# Designing a minibinder against a RelE/ParE family toxin

The binder covers a surface where a helix of the target lies beside a sheet of strands, exposing aromatic and aliphatic side chains along with several arginines. The target is a bacterial RelE/ParE family toxin from a type II toxin-antitoxin system, and the 80-residue binder meets it with two helices, a short strand and connecting loops.

Target sequence: MSRSLAFRRQARQEFDAAGDWYERERSGLGQAFLAEVERVLQRVVSNPEAFPEVLEGIRKAVIKRFPYCLYFRIRGEVIVVLAVFHSARNPAVWRTRK

Starting binder: MEEMREFVLNTFRKLFKGIKEDYRNSGRFEIEGLGVMVPYNISKEDIKLEFKLLVYQARKVDPKLAEEFEKEFEEFLKEQ

Predicted complex (target, then binder):
């Protein structure tokens, strides 16, 4: 319950860039993205083993309202966010197919 | 309309560049946590795993870019 959460520099940059992109698309949308990511991260911190492994110790969390997934690993008492990548699986949600 | 797709692909290219840079300078990094800066030692093997994650995701969006990354990283490693 008391695990720390940390970001790889690249993952933090990806997260910030996606938020900026959404805010440029519509005022307030970047904030909605940030809020959804924070909600997902709270779930990851609470129960990281509930998220499926997709590569050698790397687990995936879906960011439901946006076409992004968050990837992390557990390193002792630290959960390290490795990436925040756009998911091709749900391109219809945000007019990204245009 | 490919604006979001092109943004995503450019994100992958920036990440690949960063992976190579981190590989050259691998060892000890500081990473930002919630309320605490945490020293974090990242090995070359950790970075190779992060490269695998990049390729895994890039292949879903643009398989040709993923192949370019694999080829370029292989050659990059030979130069190290």
């Amino acid at each position: 319950m008391s695990r720390s959460l940390a970001f790889r520099r690249q993952a933090r940059q990806e997260f910030d860039a996606a938020g900026d992109w959404y805010e440029r698309e519509r005022s307030g949308l970047g904030q909605a993205f940030l809020a959804e990511v924070e909600r997902v991260l709270q779930r990851v911190v609470s129960n990281p083993e509930a998220f499926p492994e997709v590569l050698e110790g790397i687990r995936k969390a879906v960011i439901k309202r946006f076409p992004y997934c968050l990837y992390f690993r557990i390193r002792g008492e630290v959960i390290v966010v490795l990436a925040v990548f756009h998911s091709a699986r749900n391109p219809a949600v945000w007019r990204t197919r245009k | 309309m490919e604006e979001m797709r092109e943004f995503v692909l450019n994100t992958f290219r920036k990440l690949f560049k960063g992976i190579k840079e981190d590989y050259r300078n691998s060892g000890r990094f500081e990473i930002e946590g919630l309320g605490v800066m945490v020293p974090y030692n990242i090995s070359k093997e950790d970075i190779k795993l992060e490269f695998k994650l990049l390729v895994y995701q890039a292949r879903k969006v643009d398989p040709k870019l993923a192949e370019e990354f694999e080829k370029e990283f292989e050659e990059f490693l030979k130069e190290q």

All structures and outcomes here are computed predictions about the interface, not measurements. Each trial edits the binder and is compared with the baseline, the best design up to that point.

## Trial 1

Problem: What happens with I42->Q in a loop and K52->R in the second helix?

Solution: Computed binding goes down. I42 rests against target R8, whereas Q42 hydrogen-bonds to it. Position 52 only grazes target L55 either way. The polar contact may be a poor trade for packing, but the two edits cannot be separated.

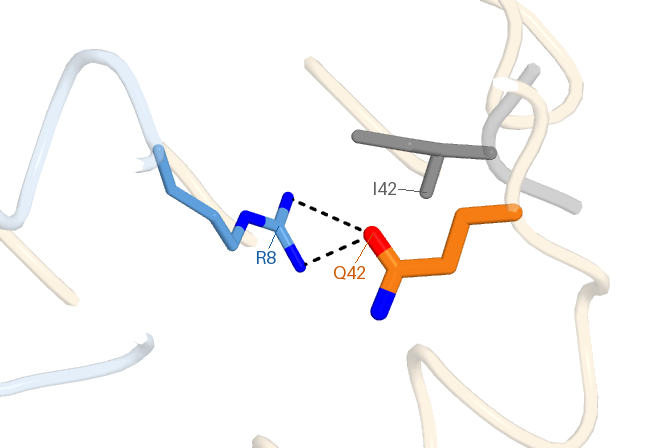
I42->Q beside target R8, with the old side chain gray, the new one orange and the target blue. Here and below, any dashes link polar atoms that lie close in one sampled model; some don't hold up in repeat predictions, and the text doesn't count them.

## Trial 2

Problem: How does the second helix respond to D46->L and L54->I?

Solution: Computed binding goes down sharply, and no reliable complex is predicted. D46 forms salt bridges with target R73 and R75, which leucine cannot make. Since L54 only brushes target F85, the lost charge is the likelier cause.

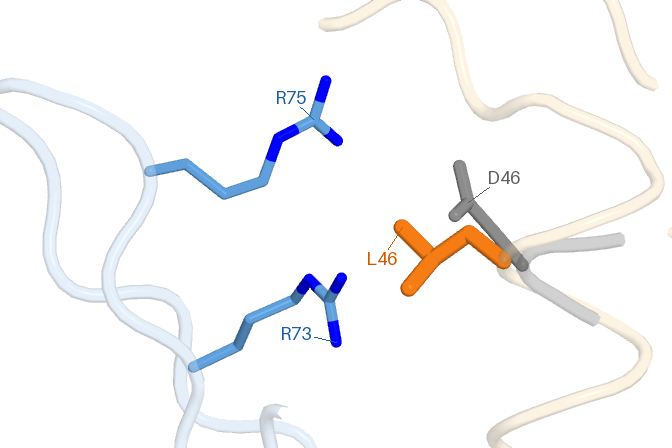
D46->L with target R73 and R75.

## Trial 3

Problem: What does F7->L do in the first helix?

Solution: It sends computed binding down. F7 lies against A17, A18 and W21 on the target's helix, while leucine reaches only W21. A smaller hydrophobic group apparently covers too little of this patch.

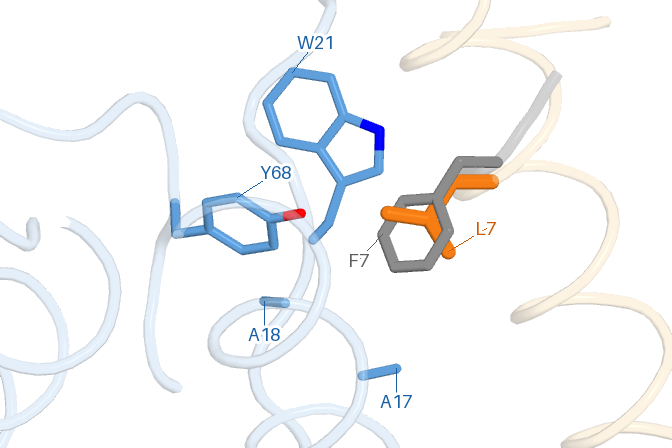
F7->L with target A17, A18, W21 and Y68.

## Trial 4

Problem: What is the effect of D46->S alone?

Solution: Computed binding goes down, and the binder's placement becomes uncertain. Serine is polar but uncharged, so it cannot keep the salt bridges to target R73 and R75. Polarity alone seems insufficient here.

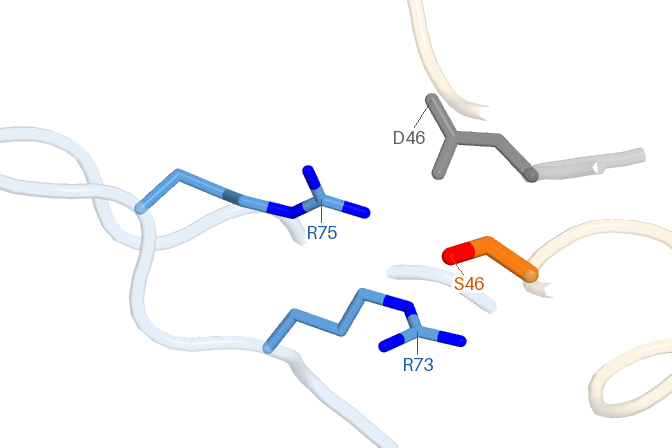
D46->S with target R73 and R75.

## Trial 5

Problem: How do the neighbouring edits K52->R and L53->E fare?

Solution: Computed binding goes far down, with no dependable bound structure. L53 nestles among target L55, I58, Y71 and F85, where burying a carboxylate would probably be costly. K52 is peripheral, though its edit may contribute.

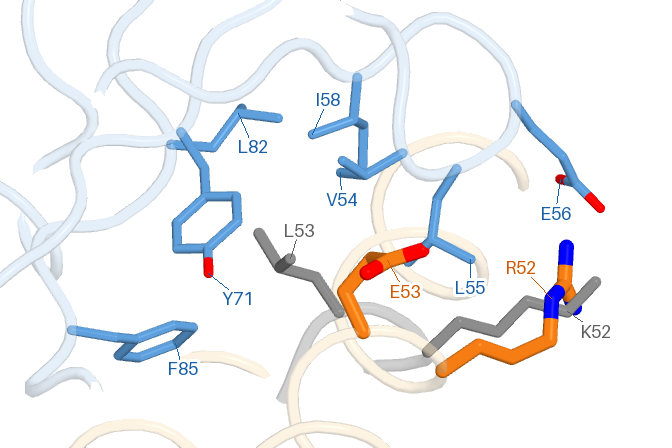
L53->E and K52->R laid onto the baseline's pose, near target L55, I58, Y71 and F85.

## Trial 6

Problem: What follows from L34->K in a loop and Y56->I in the second helix?

Solution: Computed binding goes up greatly, and both edits enter the baseline. Y56 only skims target V54 and Y71, whereas I56 packs against target L55, a good aliphatic match. K34 gives up the backbone hydrogen bond and most of the packing that L34 has with target L5. Elsewhere, binder D46 and E50 gain contacts with target R73. The gains plausibly outweigh the loss, but neither edit can take sole credit.

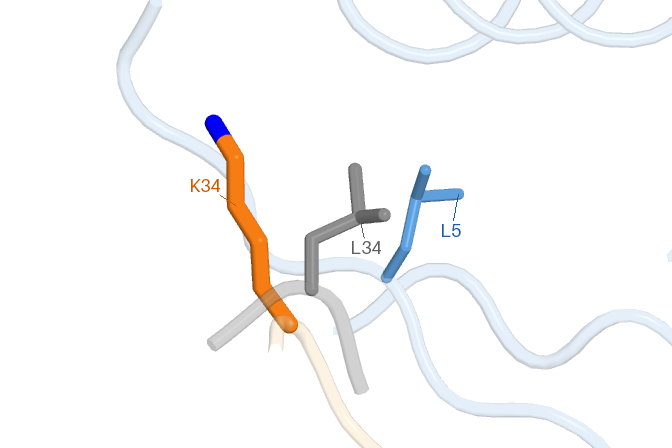
L34->K beside target L5.

## Trial 7

Problem: How does the design fare with F7->Y and I42->S?

Solution: The pair brings computed binding down. Y7 keeps target W21 but loses A17 and A18, perhaps because its hydroxyl shifts the ring. Position 42 swaps a marginal contact with target R8 for one with R75. New contacts around the binder's strand evidently do not compensate.

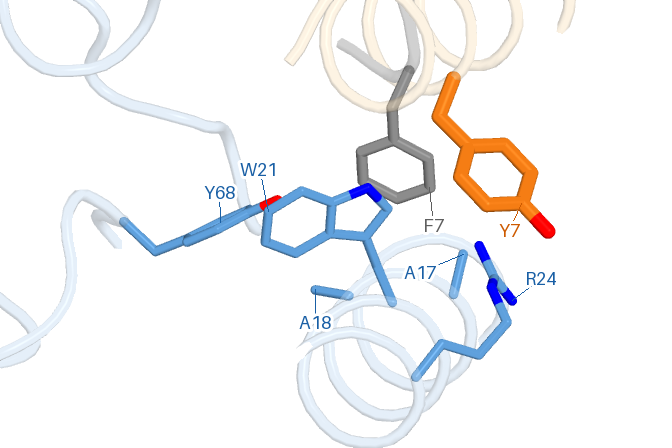
F7->Y with target A17, A18, W21, R24 and Y68.

## Trial 8

Problem: What does L53->I, an exchange of isomers, do?

Solution: Computed binding goes down steeply, and the complex cannot be modelled with confidence. L53 fits against target L55, Y71 and F85. Isoleucine is also hydrophobic but branches nearer the backbone, which suggests that shape matters here.

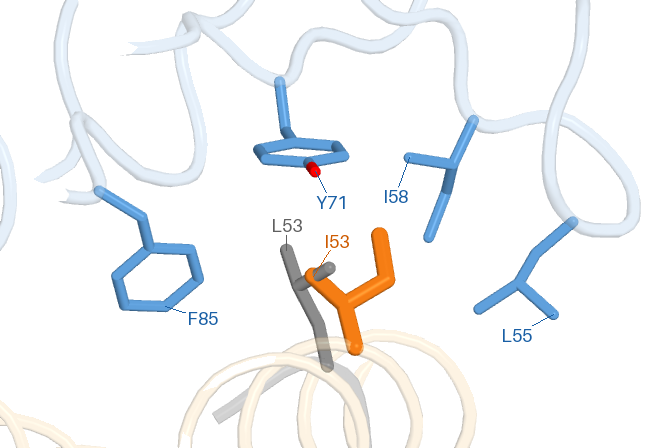
L53->I with target L55, I58, Y71 and F85.

## Trial 9

Problem: What comes of F7->P together with I47->Q?

Solution: Computed binding goes down a long way. P7 loses the ring's hold on target A17, A18 and W21, and proline may also distort the helix. Position 47 has no persistent target contact before or after, so suspicion falls mainly on the proline.

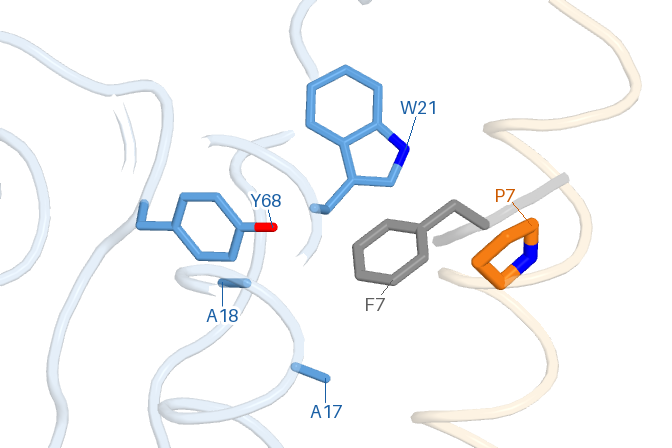
F7->P with target A17, A18, W21 and Y68.

## Trial 10

Problem: What happens with L15->Q in the first helix and Y40->K in a loop?

Solution: Computed binding goes down. Q15 stays against target Q10 and F85 and replaces packing on target E14 with a hydrogen bond. K40 loses the tyrosine's contacts with target R75 and V80, and binder I31 slips off target A6 and V80. That lost packing may explain the decline, though neither edit is isolated.

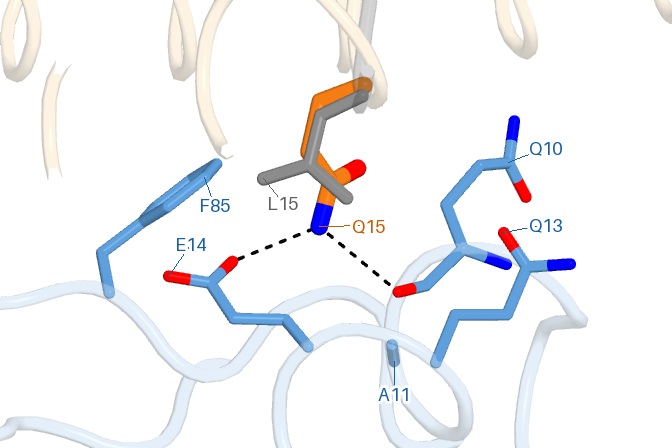
L15->Q with target Q10, E14 and F85.

## Trial 11

Problem: How do D46->A and L53->I behave together?

Solution: They drive computed binding far down, leaving no trustworthy pose. Alanine cannot form salt bridges with target R73 and R75, and isoleucine alters the fit against target L55, Y71 and F85. L53->I is very damaging alone, so alanine's share is unknown.

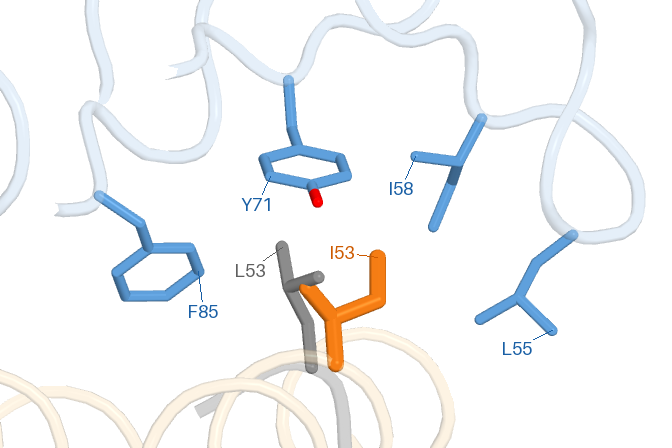
L53->I near target L55, I58, Y71 and F85.

## Trial 12

Problem: What do M4->E and R5->Y do early in the first helix?

Solution: Computed binding goes down. M4 touches target W21, Y22, H86 and W94; E4 keeps both tryptophans and hydrogen-bonds to H86, but loses Y22. Position 5 contacts target W94 either way. These aromatic surroundings may suit methionine better than a charge.

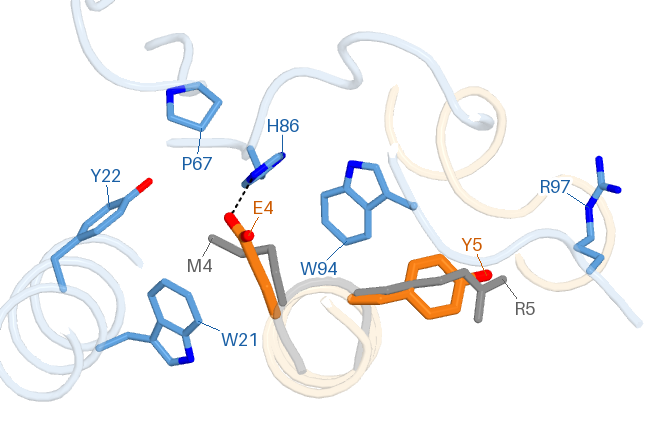
M4->E and R5->Y with target W21, Y22, H86 and W94.

## Trial 13

Problem: What results from F7->Y with G18->W?

Solution: Computed binding goes down heavily. Y7 packs against target A17 and W21 and hydrogen-bonds to the A17 backbone, but loses A18. W18 reaches target Q10 and Q13, where glycine makes no lasting contact. These contacts do not explain so large a drop.

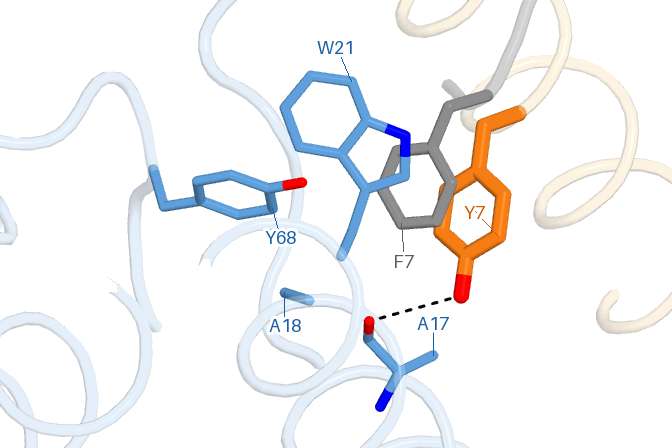
F7->Y near target A17, A18, W21 and Y68.

## Trial 14

Problem: How does D46->T compare with the baseline?

Solution: Computed binding goes down markedly. D46 forms salt bridges with target R73 and R75 and a backbone hydrogen bond to R73, while T46 scarcely reaches either. Binder E50 also loses its bridge to target R73. As with serine, the missing negative charge is a likely cause.

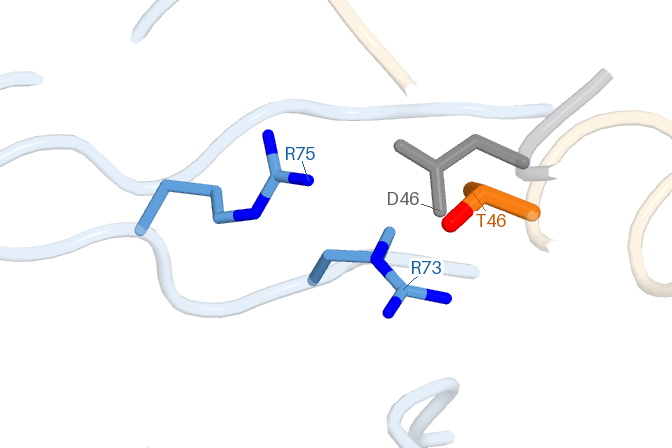
D46->T with target R73 and R75.

## Trial 15

Problem: What is the effect of L15->T alone?

Solution: Computed binding goes up, and T15 joins the baseline. Leucine packs against target Q10, E14 and F85. Threonine keeps the F85 contact and hydrogen-bonds to E14, so its methyl and hydroxyl seem suited to this partly polar spot. Glutamine also bonds to E14 in trial 10, where Y40->K may mask any benefit.

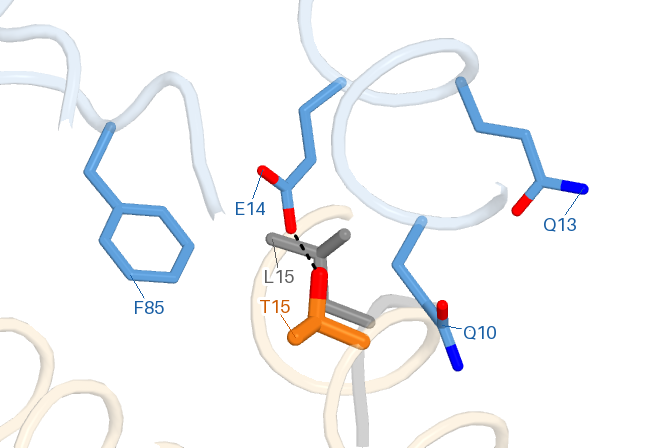
L15->T with target Q10, Q13, E14 and F85.

## Trial 16

Problem: What happens with F7->P and L53->P, one in each helix?

Solution: Computed binding goes down drastically, and no convincing complex emerges. The edits remove the side chains that cover target A17, A18 and W21 and target Y71 and F85. Proline also lacks the amide hydrogen that helices rely on, so both helices may suffer.

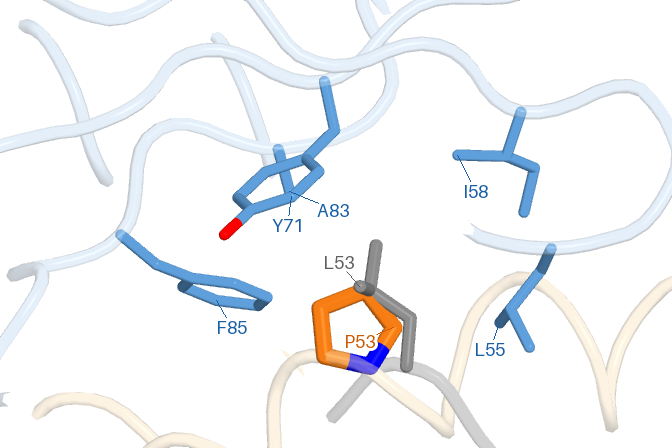
L53->P laid onto the baseline's pose, near target L55, I58, Y71 and F85.

## Trial 17

Problem: How does the first helix take T15->N and E21->Y?

Solution: Computed binding goes far down, with no secure placement of the binder. Asparagine lacks the methyl group of T15, which contacts target F85 and bonds to E14. Tyrosine cannot keep the salt bridge from binder E21 to target R9. Either loss could matter.

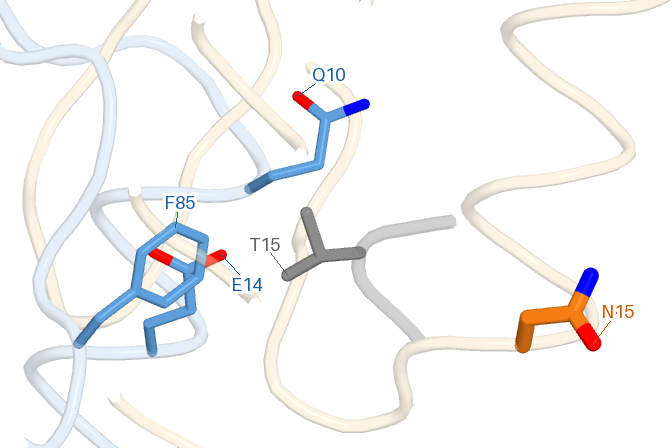
T15->N laid onto the baseline's pose, near target Q10, E14 and F85.

## Trial 18

Problem: What do F29->V in a loop and G33->V in the strand do?

Solution: Computed binding goes up, and both edits are kept. G33 hardly meets target L5 and A6, whereas V33 packs against A6. V29 brushes target R8, while F29 has no stable contact. Binder I31 gains target F7 and R8, and binder E32 gains packing on target R12, although binder Y40 loses target R75 and binder D22 its bridge to target R9. Valine favors strands and may steady this one, but the edits are not tested apart.

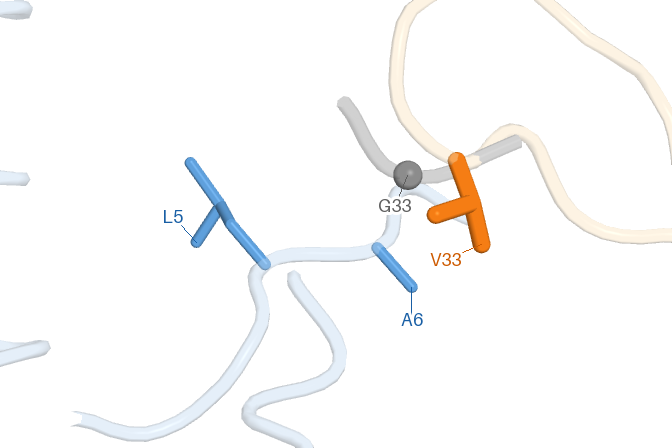
G33->V with target L5 and A6.

## What this target wants

The best design carries L15->T, F29->V, G33->V, L34->K and Y56->I. Its computed binding is far above that of the start, and its interface is predicted with confidence.

Final binder: MEEMREFVLNTFRKTFKGIKEDYRNSGRVEIEVKGVMVPYNISKEDIKLEFKLLVIQARKVDPKLAEEFEKEFEEFLKEQ

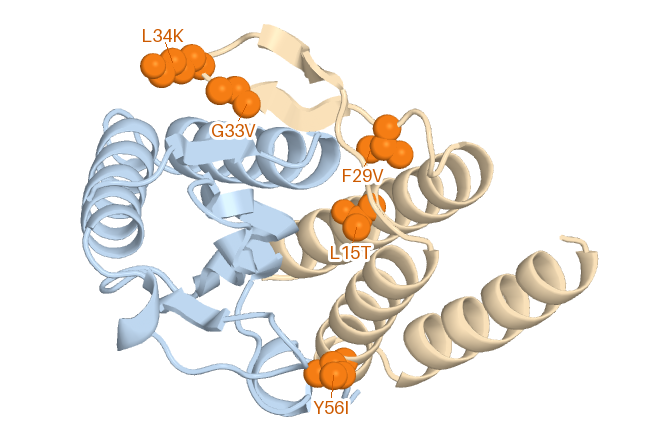
The final complex, with the target pale blue, the binder pale orange and side chains that differ from the start as orange spheres.

On the binder's first helix, the predictions favor phenylalanine at 7 against target A17, A18 and W21, and threonine at 15 between target E14 and F85. Methionine at 4 appears to suit the nearby aromatic residues.

On the second helix, they favor aspartate at 46 facing target R73 and R75, and leucine at 53 against target L55, Y71 and F85. Paired edits also support isoleucine at 56 beside target L55, and valine at 33 beside target A6, next to the backbone pairing of binder E32 with target F7.

The predictions argue against removing the charge at 46, changing the branching or adding charge at 53, shrinking or hydroxylating the ring at 7, and putting proline at these helical contacts. Extra contacts alone do not ensure that computed binding goes up.